The target is a carboxymuconolactone decarboxylase family protein from Bacillota, possibly a single domain of it: WDDTNVFSEKAKLAFKLAEAITHISKNGVPDKLYDEVRTLFSEEEYTDLVLIINQINMWNRLSISMGNQHLI

The starting design is a 93-residue minibinder: SLPDISIDEITDEQLLEFFRLILENPKNVLDILRENQNVVMWALRKGYYNILIQAAIIAAIKALEEDDGDDDDEDLPSVDEVIEELKEMIAQQ

Folding the sequences together gives this model.
Amino acid sequence: WDDTNVFSEKAKLAFKLAEAITHISKNGVPDKLYDEVRTLFSEEEYTDLVLIINQINMWNRLSISMGNQHLI
Amino acid sequence: SLPDISIDEITDEQLLEFFRLILENPKNVLDILRENQNVVMWALRKGYYNILIQAAIIAAIKALEEDDGDDDDEDLPSVDEVIEELKEMIAQQ
Repeated sequence: WDDTNVFSEKAKLAFKLAEAITHISKNGVPDKLYDEVRTLFSEEEYTDLVLIINQINMWNRLSISMGNQHLI
Repeated sequence: SLPDISIDEITDEQLLEFFRLILENPKNVLDILRENQNVVMWALRKGYYNILIQAAIIAAIKALEEDDGDDDDEDLPSVDEVIEELKEMIAQQ
């Protein structure tokens, strides 16, 4: 995604946020990243992004934790 | 009998149709994800986690920028262009 011109600067920053949230135990969301995201996203927009990212992460973690990827 | 959660047989092409659905209805991404859990769970089981997240994020951003931007904005890719990128990402898995 970072090697293409298809995605806007705003989209690329949101992808970095998604990576940070997905690996949240590593360094959380670093303050620099948060500040950059909030420059382009309002508080409500940021919340919507985080909800979508976490919804997908929750399903992924459920699937892995329960072994669903091996059952079907 | 007890209802089981089962995933219907789904294909990469059906996943791309799903991505088009959220990209064409970008203000409803979270609802569409919830209403199509079979496709979402199938994609996660196929290992398409990163592709799924990126598609959903692009749709969410499109909703924010689509609020009165031109439909062919110079800096915003069309749905067809995003779908082609997502298709290439699937093929490289």

The site is mostly helical and largely hydrophobic. The binder's second and third helices gather around target Ile52, Ile56 and Trp59. Its fourth helix runs from target Asn57 and Asn60, past Phe15 and Phe7, to Phe41 and Glu45. All structures and binding effects described here are computed, not measured.

## Trial 1: Q54R

With Q54R, the modelled complex seems more tightly bound. Gln54, on the binder's fourth helix, lies against target Trp1 and Phe15, while arginine keeps only Phe15. Nearby, binder Ile61 and Leu76 pick up target Phe7, although a few other contacts fade.

Arginine's long stem can rest on an aromatic ring, and its charge may suit the target's acidic N-terminus, though no salt bridge appears. Q54R is carried forward.

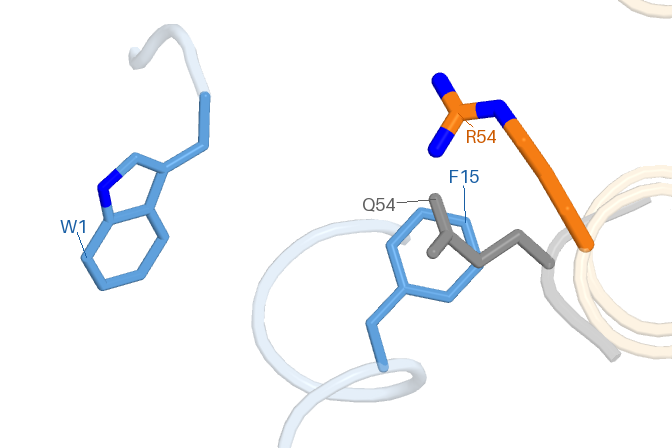
Q54R beside target Trp1 and Phe15, with the old side chain in gray, the new one in orange and target residues in blue. In every panel, a dashed line is a polar contact in that particular model; the discussion ignores those that don't recur across predictions.

## Trial 2: V29A and R54D

The pair V29A and R54D is predicted to weaken binding. Val29, on the binder's second helix, sits against target Ile52, which alanine hardly reaches. Asp54 still meets target Phe15, but with a shorter side chain and the opposite charge. Either the thinner hydrophobic cover or the charge reversal could be responsible, and neither replacement is kept.

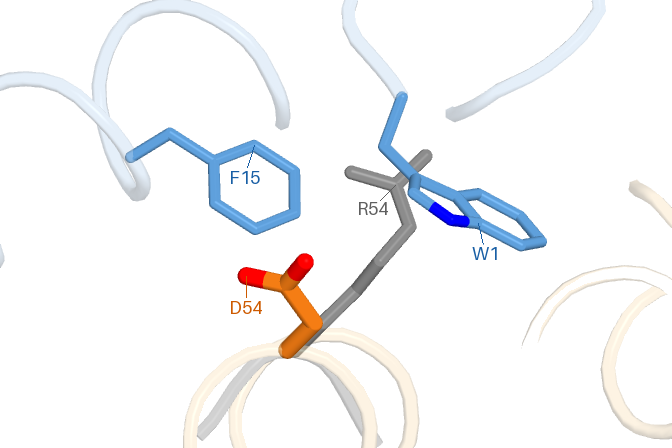
R54D with target Trp1 and Phe15.

## Trial 3: P3A

Next comes P3A, and predicted affinity is roughly maintained. Position 3 lies in the binder's opening loop, where neither proline nor alanine makes lasting contact with the target. Proline's rigidity seems to matter little here, and the best design so far stays the same.

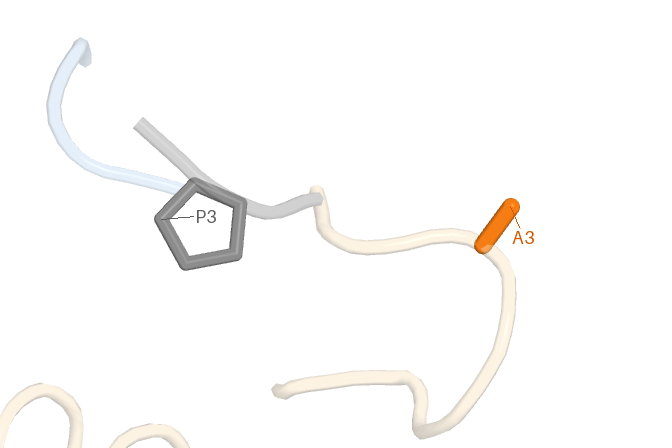
P3A, with the old binder laid onto the new pose and no target residue close enough to draw.

## Trial 4: L44F and R45Q

If L44F and R45Q are introduced, binding is expected to weaken sharply. Both sit on the binder's third helix. Leu44 touches target Trp59 and Asn60, but phenylalanine retains only Asn60. Arg45 hydrogen-bonds to the backbone of target Asn68, whereas glutamine finds no stable partner.

The binder shifts, and its Met41 also loses target Trp59. Crowding beside the tryptophan is a plausible cause, but cannot be separated from the loss of the arginine. Both replacements are dropped.

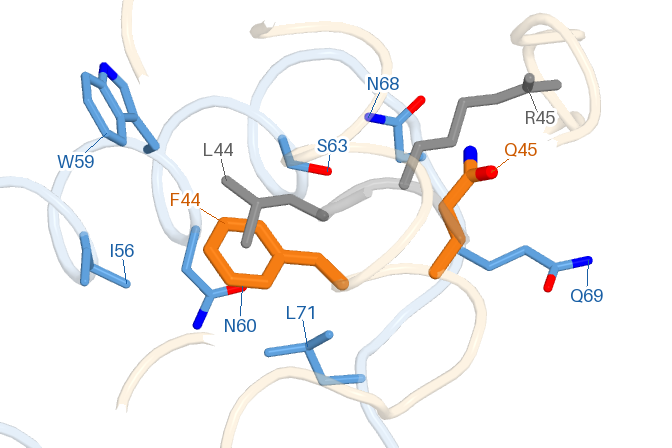
L44F and R45Q among target residues including Trp59, Asn60 and Asn68.

## Trial 5: L30F

The binder is altered by L30F, and its predicted grip loosens. Leu30, on the second helix, rests on target Ile52 and Gln55, while phenylalanine meets Leu51 and Ile52. The binder moves, its Leu33 leaves target Ile56, and its Arg34 loses a hydrogen bond to target Gln55. The broad ring seems to unseat its neighbors, so leucine stays.

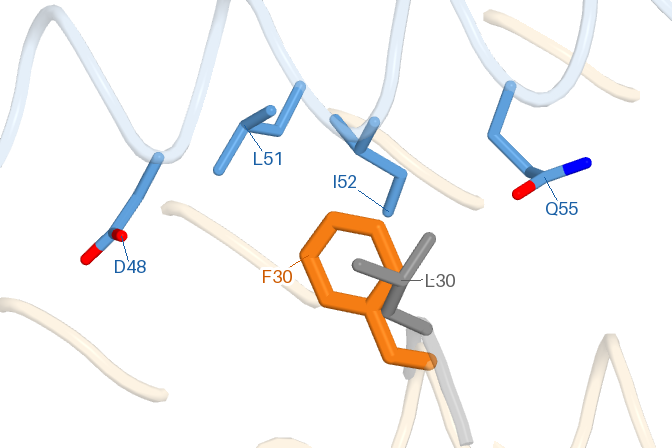
L30F near target Asp48, Leu51, Ile52 and Gln55.

## Trial 6: A56L

With A56L applied, computed binding is greatly reduced. Ala56, on the binder's fourth helix, only grazes target Ile52 and Ile56, and leucine does make fuller contact with the latter. But binder Val29, Leu30 and Leu33 lose target Ile52, Gln55 and Ile56, respectively.

The larger side chain probably wedges the second helix away. A light contact does not always mean there is room to fill, and alanine is retained.

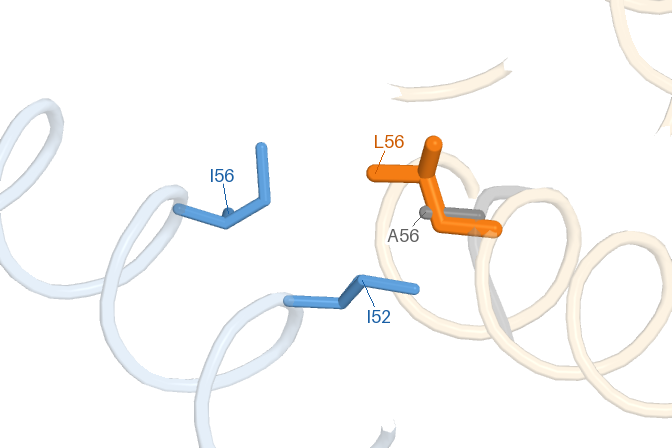
A56L facing target Ile52 and Ile56.

## Trial 7: L52I and D75N

With L52I and D75N, the modelled complex seems about as tightly bound as before. Isoleucine at binder position 52, on the fourth helix, covers target Ile56 as leucine does. In the binder's acidic loop, Asn75 loses the aspartate's charge but stays against target Asn5. Both replacements preserve size and partners, and neither is adopted.

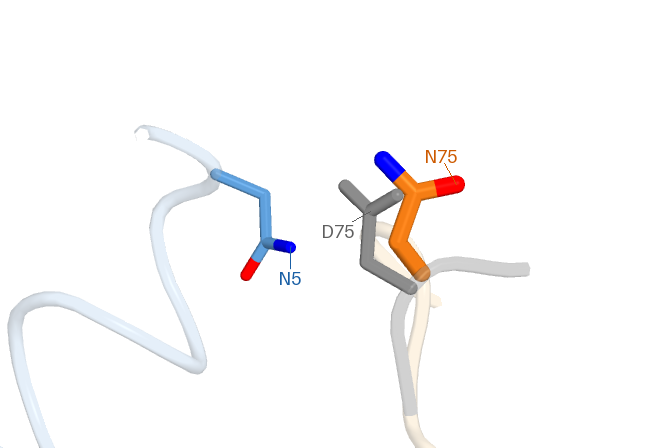
D75N next to target Asn5.

## Trial 8: A91K

A91K is predicted to leave binding essentially unchanged. The position is on the binder's last helix, where neither alanine nor lysine engages the target. Elsewhere, binder Arg45 loses its hydrogen bond to the backbone of target Asn68, which suggests that this bond is dispensable. Alanine stays.

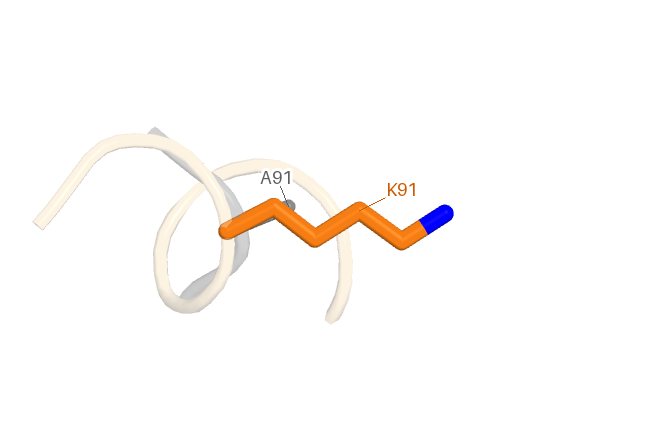
A91K, with no target residue close enough to draw.

## Trial 9: I58P

For I58P, predicted affinity worsens markedly. Binder Ile58 brushes target Phe7 and Phe15, and proline still contacts Phe15. Binder Asp75 loses target Asn5, but such small changes hardly explain the drop.

The likelier cause is the backbone. Proline lacks the amide hydrogen that a helix needs, and here it lands in the middle of the fourth helix, which supplies much of the interface. It is discarded.

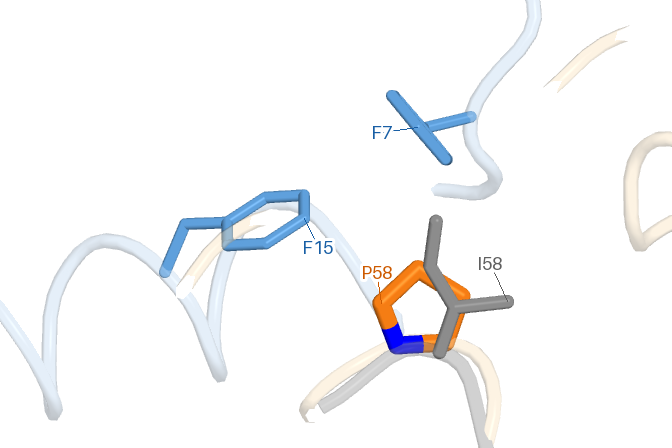
I58P beside target Phe7 and Phe15.

## Trial 10: P3A and L64I

If P3A and L64I go in together, binding is expected to improve. Binder position 3 remains out of contact, and Ile64, late in the fourth helix, meets target Phe41 and Glu45 just as leucine does.

Since P3A alone made little difference, L64I is the likelier contributor. Its earlier branch point may fit better against Phe41, though no new contact accounts for the gain. Both replacements join Q54R in the best design so far.

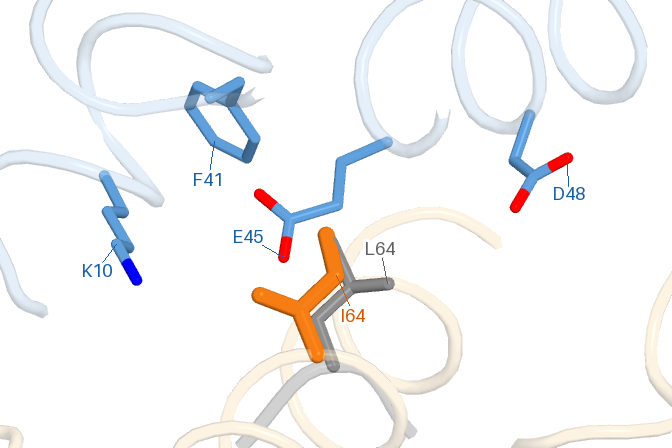
L64I with target Lys10, Phe41, Glu45 and Asp48.

## Trial 11: L33F and E85D

The binder takes on L33F and E85D, and its computed hold on the target slackens. Phe33 keeps leucine's partners, target Ile56 and Trp59, while Asp85 on the last helix settles closer to target Trp1. However, binder Val29 loses target Ile52, and binder Arg34 loses both Gln55 and Trp59.

These losses flank position 33, hinting that extra bulk disturbs the second helix, although E85D may share the blame. Neither is kept.

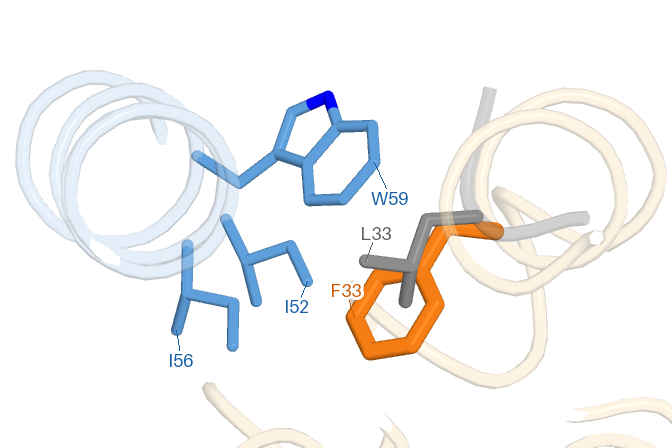
L33F against target Ile52, Ile56 and Trp59.

## Trial 12: D73E and L76G

With D73E and L76G applied, predicted binding is more or less maintained. Neither of these binder loop positions holds the target steadily beforehand, and afterward Gly76 merely skims target Val6. Binder Glu65 loses its salt bridge with target Lys10, while binder Ile57 and Ile61 gain target Ala14. The loop appears tolerant, but the pair is not carried forward.

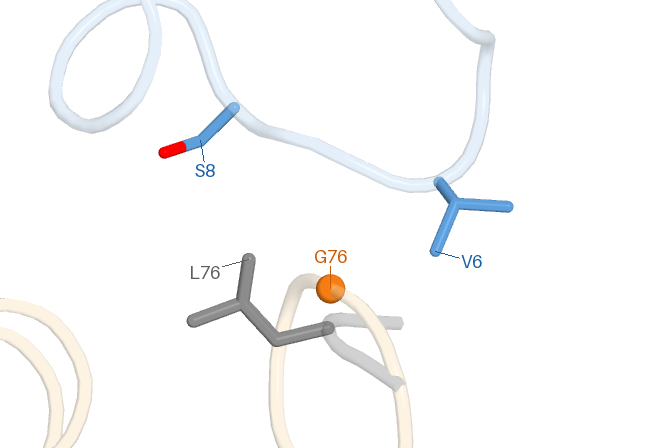
L76G near target Val6 and Ser8.

## Trial 13: R54D and M89I

With R54D and M89I, the modelled complex seems far more loosely bound. Binder Asp54 still touches target Phe15, and position 89, on the last helix, has no lasting target contact with either side chain. The binder shifts, and its Arg34 comes off target Trp59.

Aspartate at 54 now features in two weaker designs, possibly because target Asp3 is near enough to repel it. Each had a second replacement, so the cause remains uncertain. This pair is dropped.

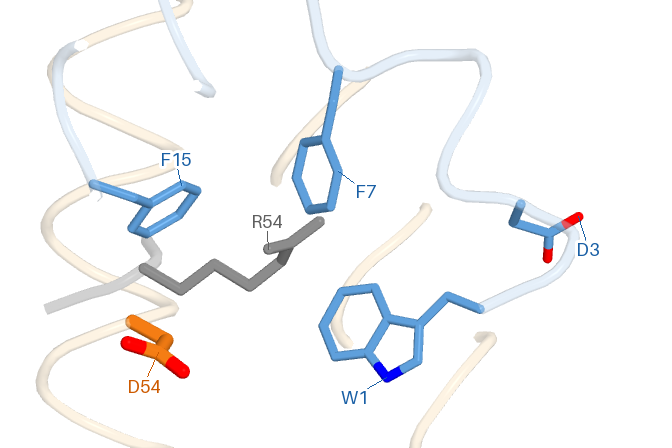
R54D with target Trp1, Asp3, Phe7 and Phe15.

## Trial 14: Q37E

Q37E is predicted to have little effect on binding. On the binder's third helix, glutamate lies against target Trp59 as glutamine does, although binder Arg34 slips off that ring. The two side chains are nearly the same shape, which may matter more here than charge. Glutamine stays.

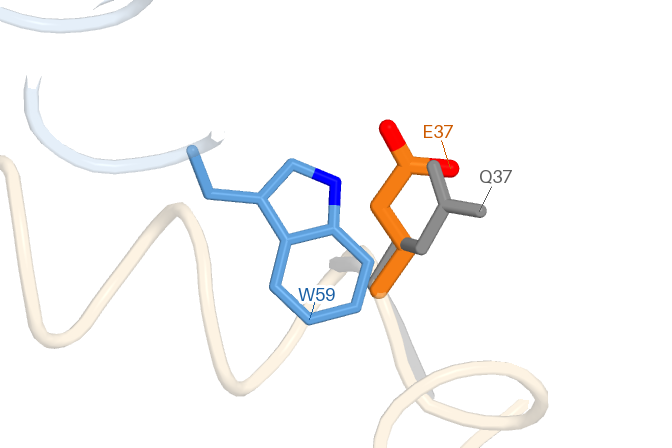
Q37E beside target Trp59.

## Trial 15: M89I

With M89I on its own, predicted affinity worsens. Neither methionine nor isoleucine steadily touches the target, so the contacts offer no explanation. The branched side chain might disturb the binder's own packing, and it is not kept.

This also helps interpret trial 13. The decline there was larger on the same background, suggesting that R54D adds a cost of its own.

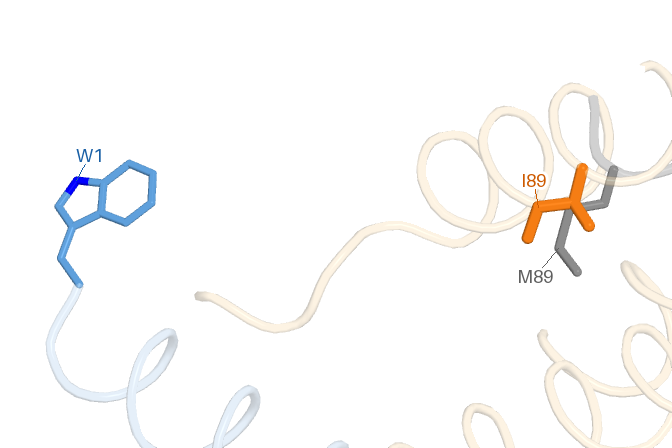
M89I with target Trp1.

## Trial 16: R54K

If R54K is introduced, binding is expected to stay about the same. Binder Lys54 rests on target Phe15 as arginine does, and binder Ile57 regains target Ala14. Both residues offer a long stem and a positive tip, so arginine's particular head group seems unnecessary. With no clear gain, arginine remains.

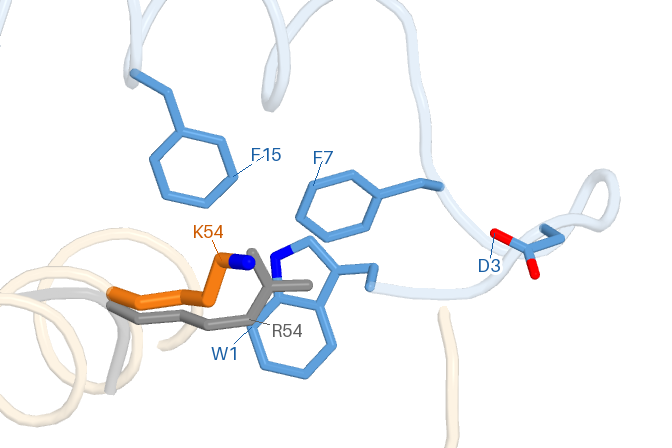
R54K with target Trp1, Asp3, Phe7 and Phe15.

## Trial 17: Y49L

The binder is altered by Y49L, and its predicted grip tightens. Tyr49, early in the fourth helix, hydrogen-bonds to target Thr22 and Asn57 and lies against Ile56, Asn57 and Asn60. Leucine keeps only Asn60. Elsewhere, binder Ile7 reaches target Ile72, and binder Ile57 meets target Ala14.

Giving up hydrogen bonds looks costly, but a buried hydroxyl must also shed its water, so those bonds may earn little. The smaller leucine may also let the surrounding surfaces settle together. Y49L is carried forward.

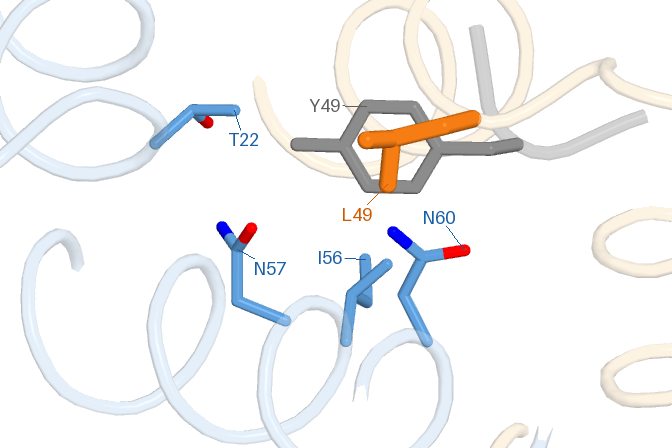
Y49L among target Thr22, Ile56, Asn57 and Asn60.

## Trial 18: I57V

With I57V applied, computed binding holds roughly steady. Valine is one carbon shorter than isoleucine, yet from the middle of the binder's fourth helix it still reaches target Ala14, Phe15 and Ile53. This hydrophobic patch seems to accept either branched side chain, and isoleucine is retained.

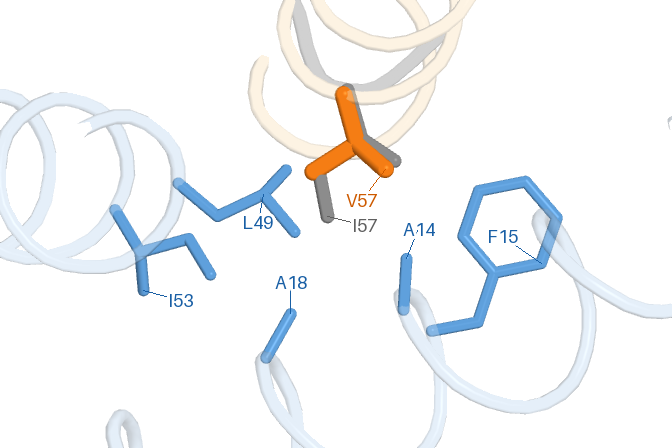
I57V facing target Ala14, Phe15, Ala18, Leu49 and Ile53.

## Trial 19: R54K

With R54K, now alongside binder Leu49, the modelled complex seems about as tightly bound. Lysine again preserves the contact with target Phe15. Target Phe7 trades binder Ile61 and Leu76 for Ile58 and Glu85, and binder Ile7 loses target Ile72. That Ile72 contact therefore seems an unlikely sole reason for the gain from Y49L. Arginine stays.

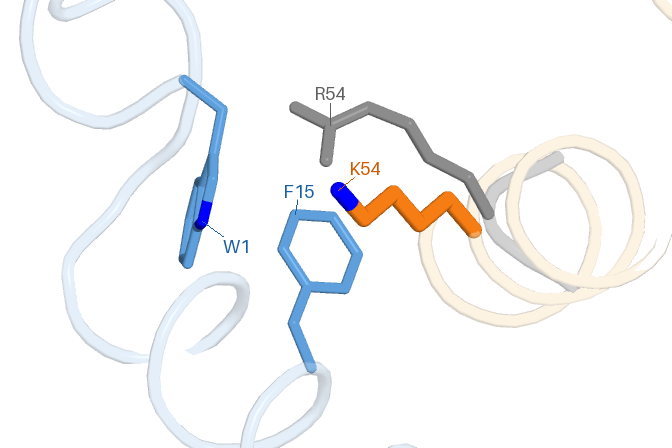
R54K beside target Trp1 and Phe15.

## The final design

The best design overall comes from trial 17 and carries P3A, Y49L, Q54R and L64I: SLADISIDEITDEQLLEFFRLILENPKNVLDILRENQNVVMWALRKGYLNILIRAAIIAAIKAIEEDDGDDDDEDLPSVDEVIEELKEMIAQQ

It is predicted to bind much more strongly than the starting design, and its interface is modelled with confidence.

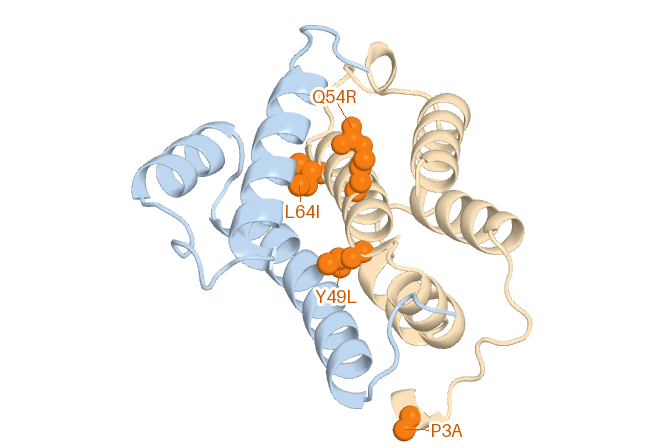
The whole final complex, with the target in pale blue, the binder in pale orange and side chains that differ from the start as orange spheres.

## What this target wants

The predictions favor medium-sized aliphatic side chains over the target's Ile52, Ile56 and Trp59. Binder Val29, Leu30, Leu33, Val40, Met41, Leu44 and Leu52 cover this patch, with Arg34 hydrogen-bonding to target Gln55 at its edge. Binder position 56 does better as alanine than as leucine. Phenylalanine is best avoided at 30, and perhaps at 33 and 44, where it was only tried in pairs.

Along the binder's fourth helix, the predictions prefer leucine to tyrosine at 49, beside target Asn60. They favor arginine or lysine at 54 against target Phe15, and accept isoleucine or valine at 57 over target Ala14, Phe15 and Ile53. Binder Ile61 covers target Phe7 and Phe41, and isoleucine probably suits position 64 beside Phe41. Proline within this helix is strongly disfavored, and aspartate at 54 appears unwelcome.

The binder loop positions tested seem forgiving, but lying outside the interface is no guarantee, since methionine at 89 fares better than isoleucine. Overall, the predictions favor intact helices and side chains sized to let their neighbors stay on the target.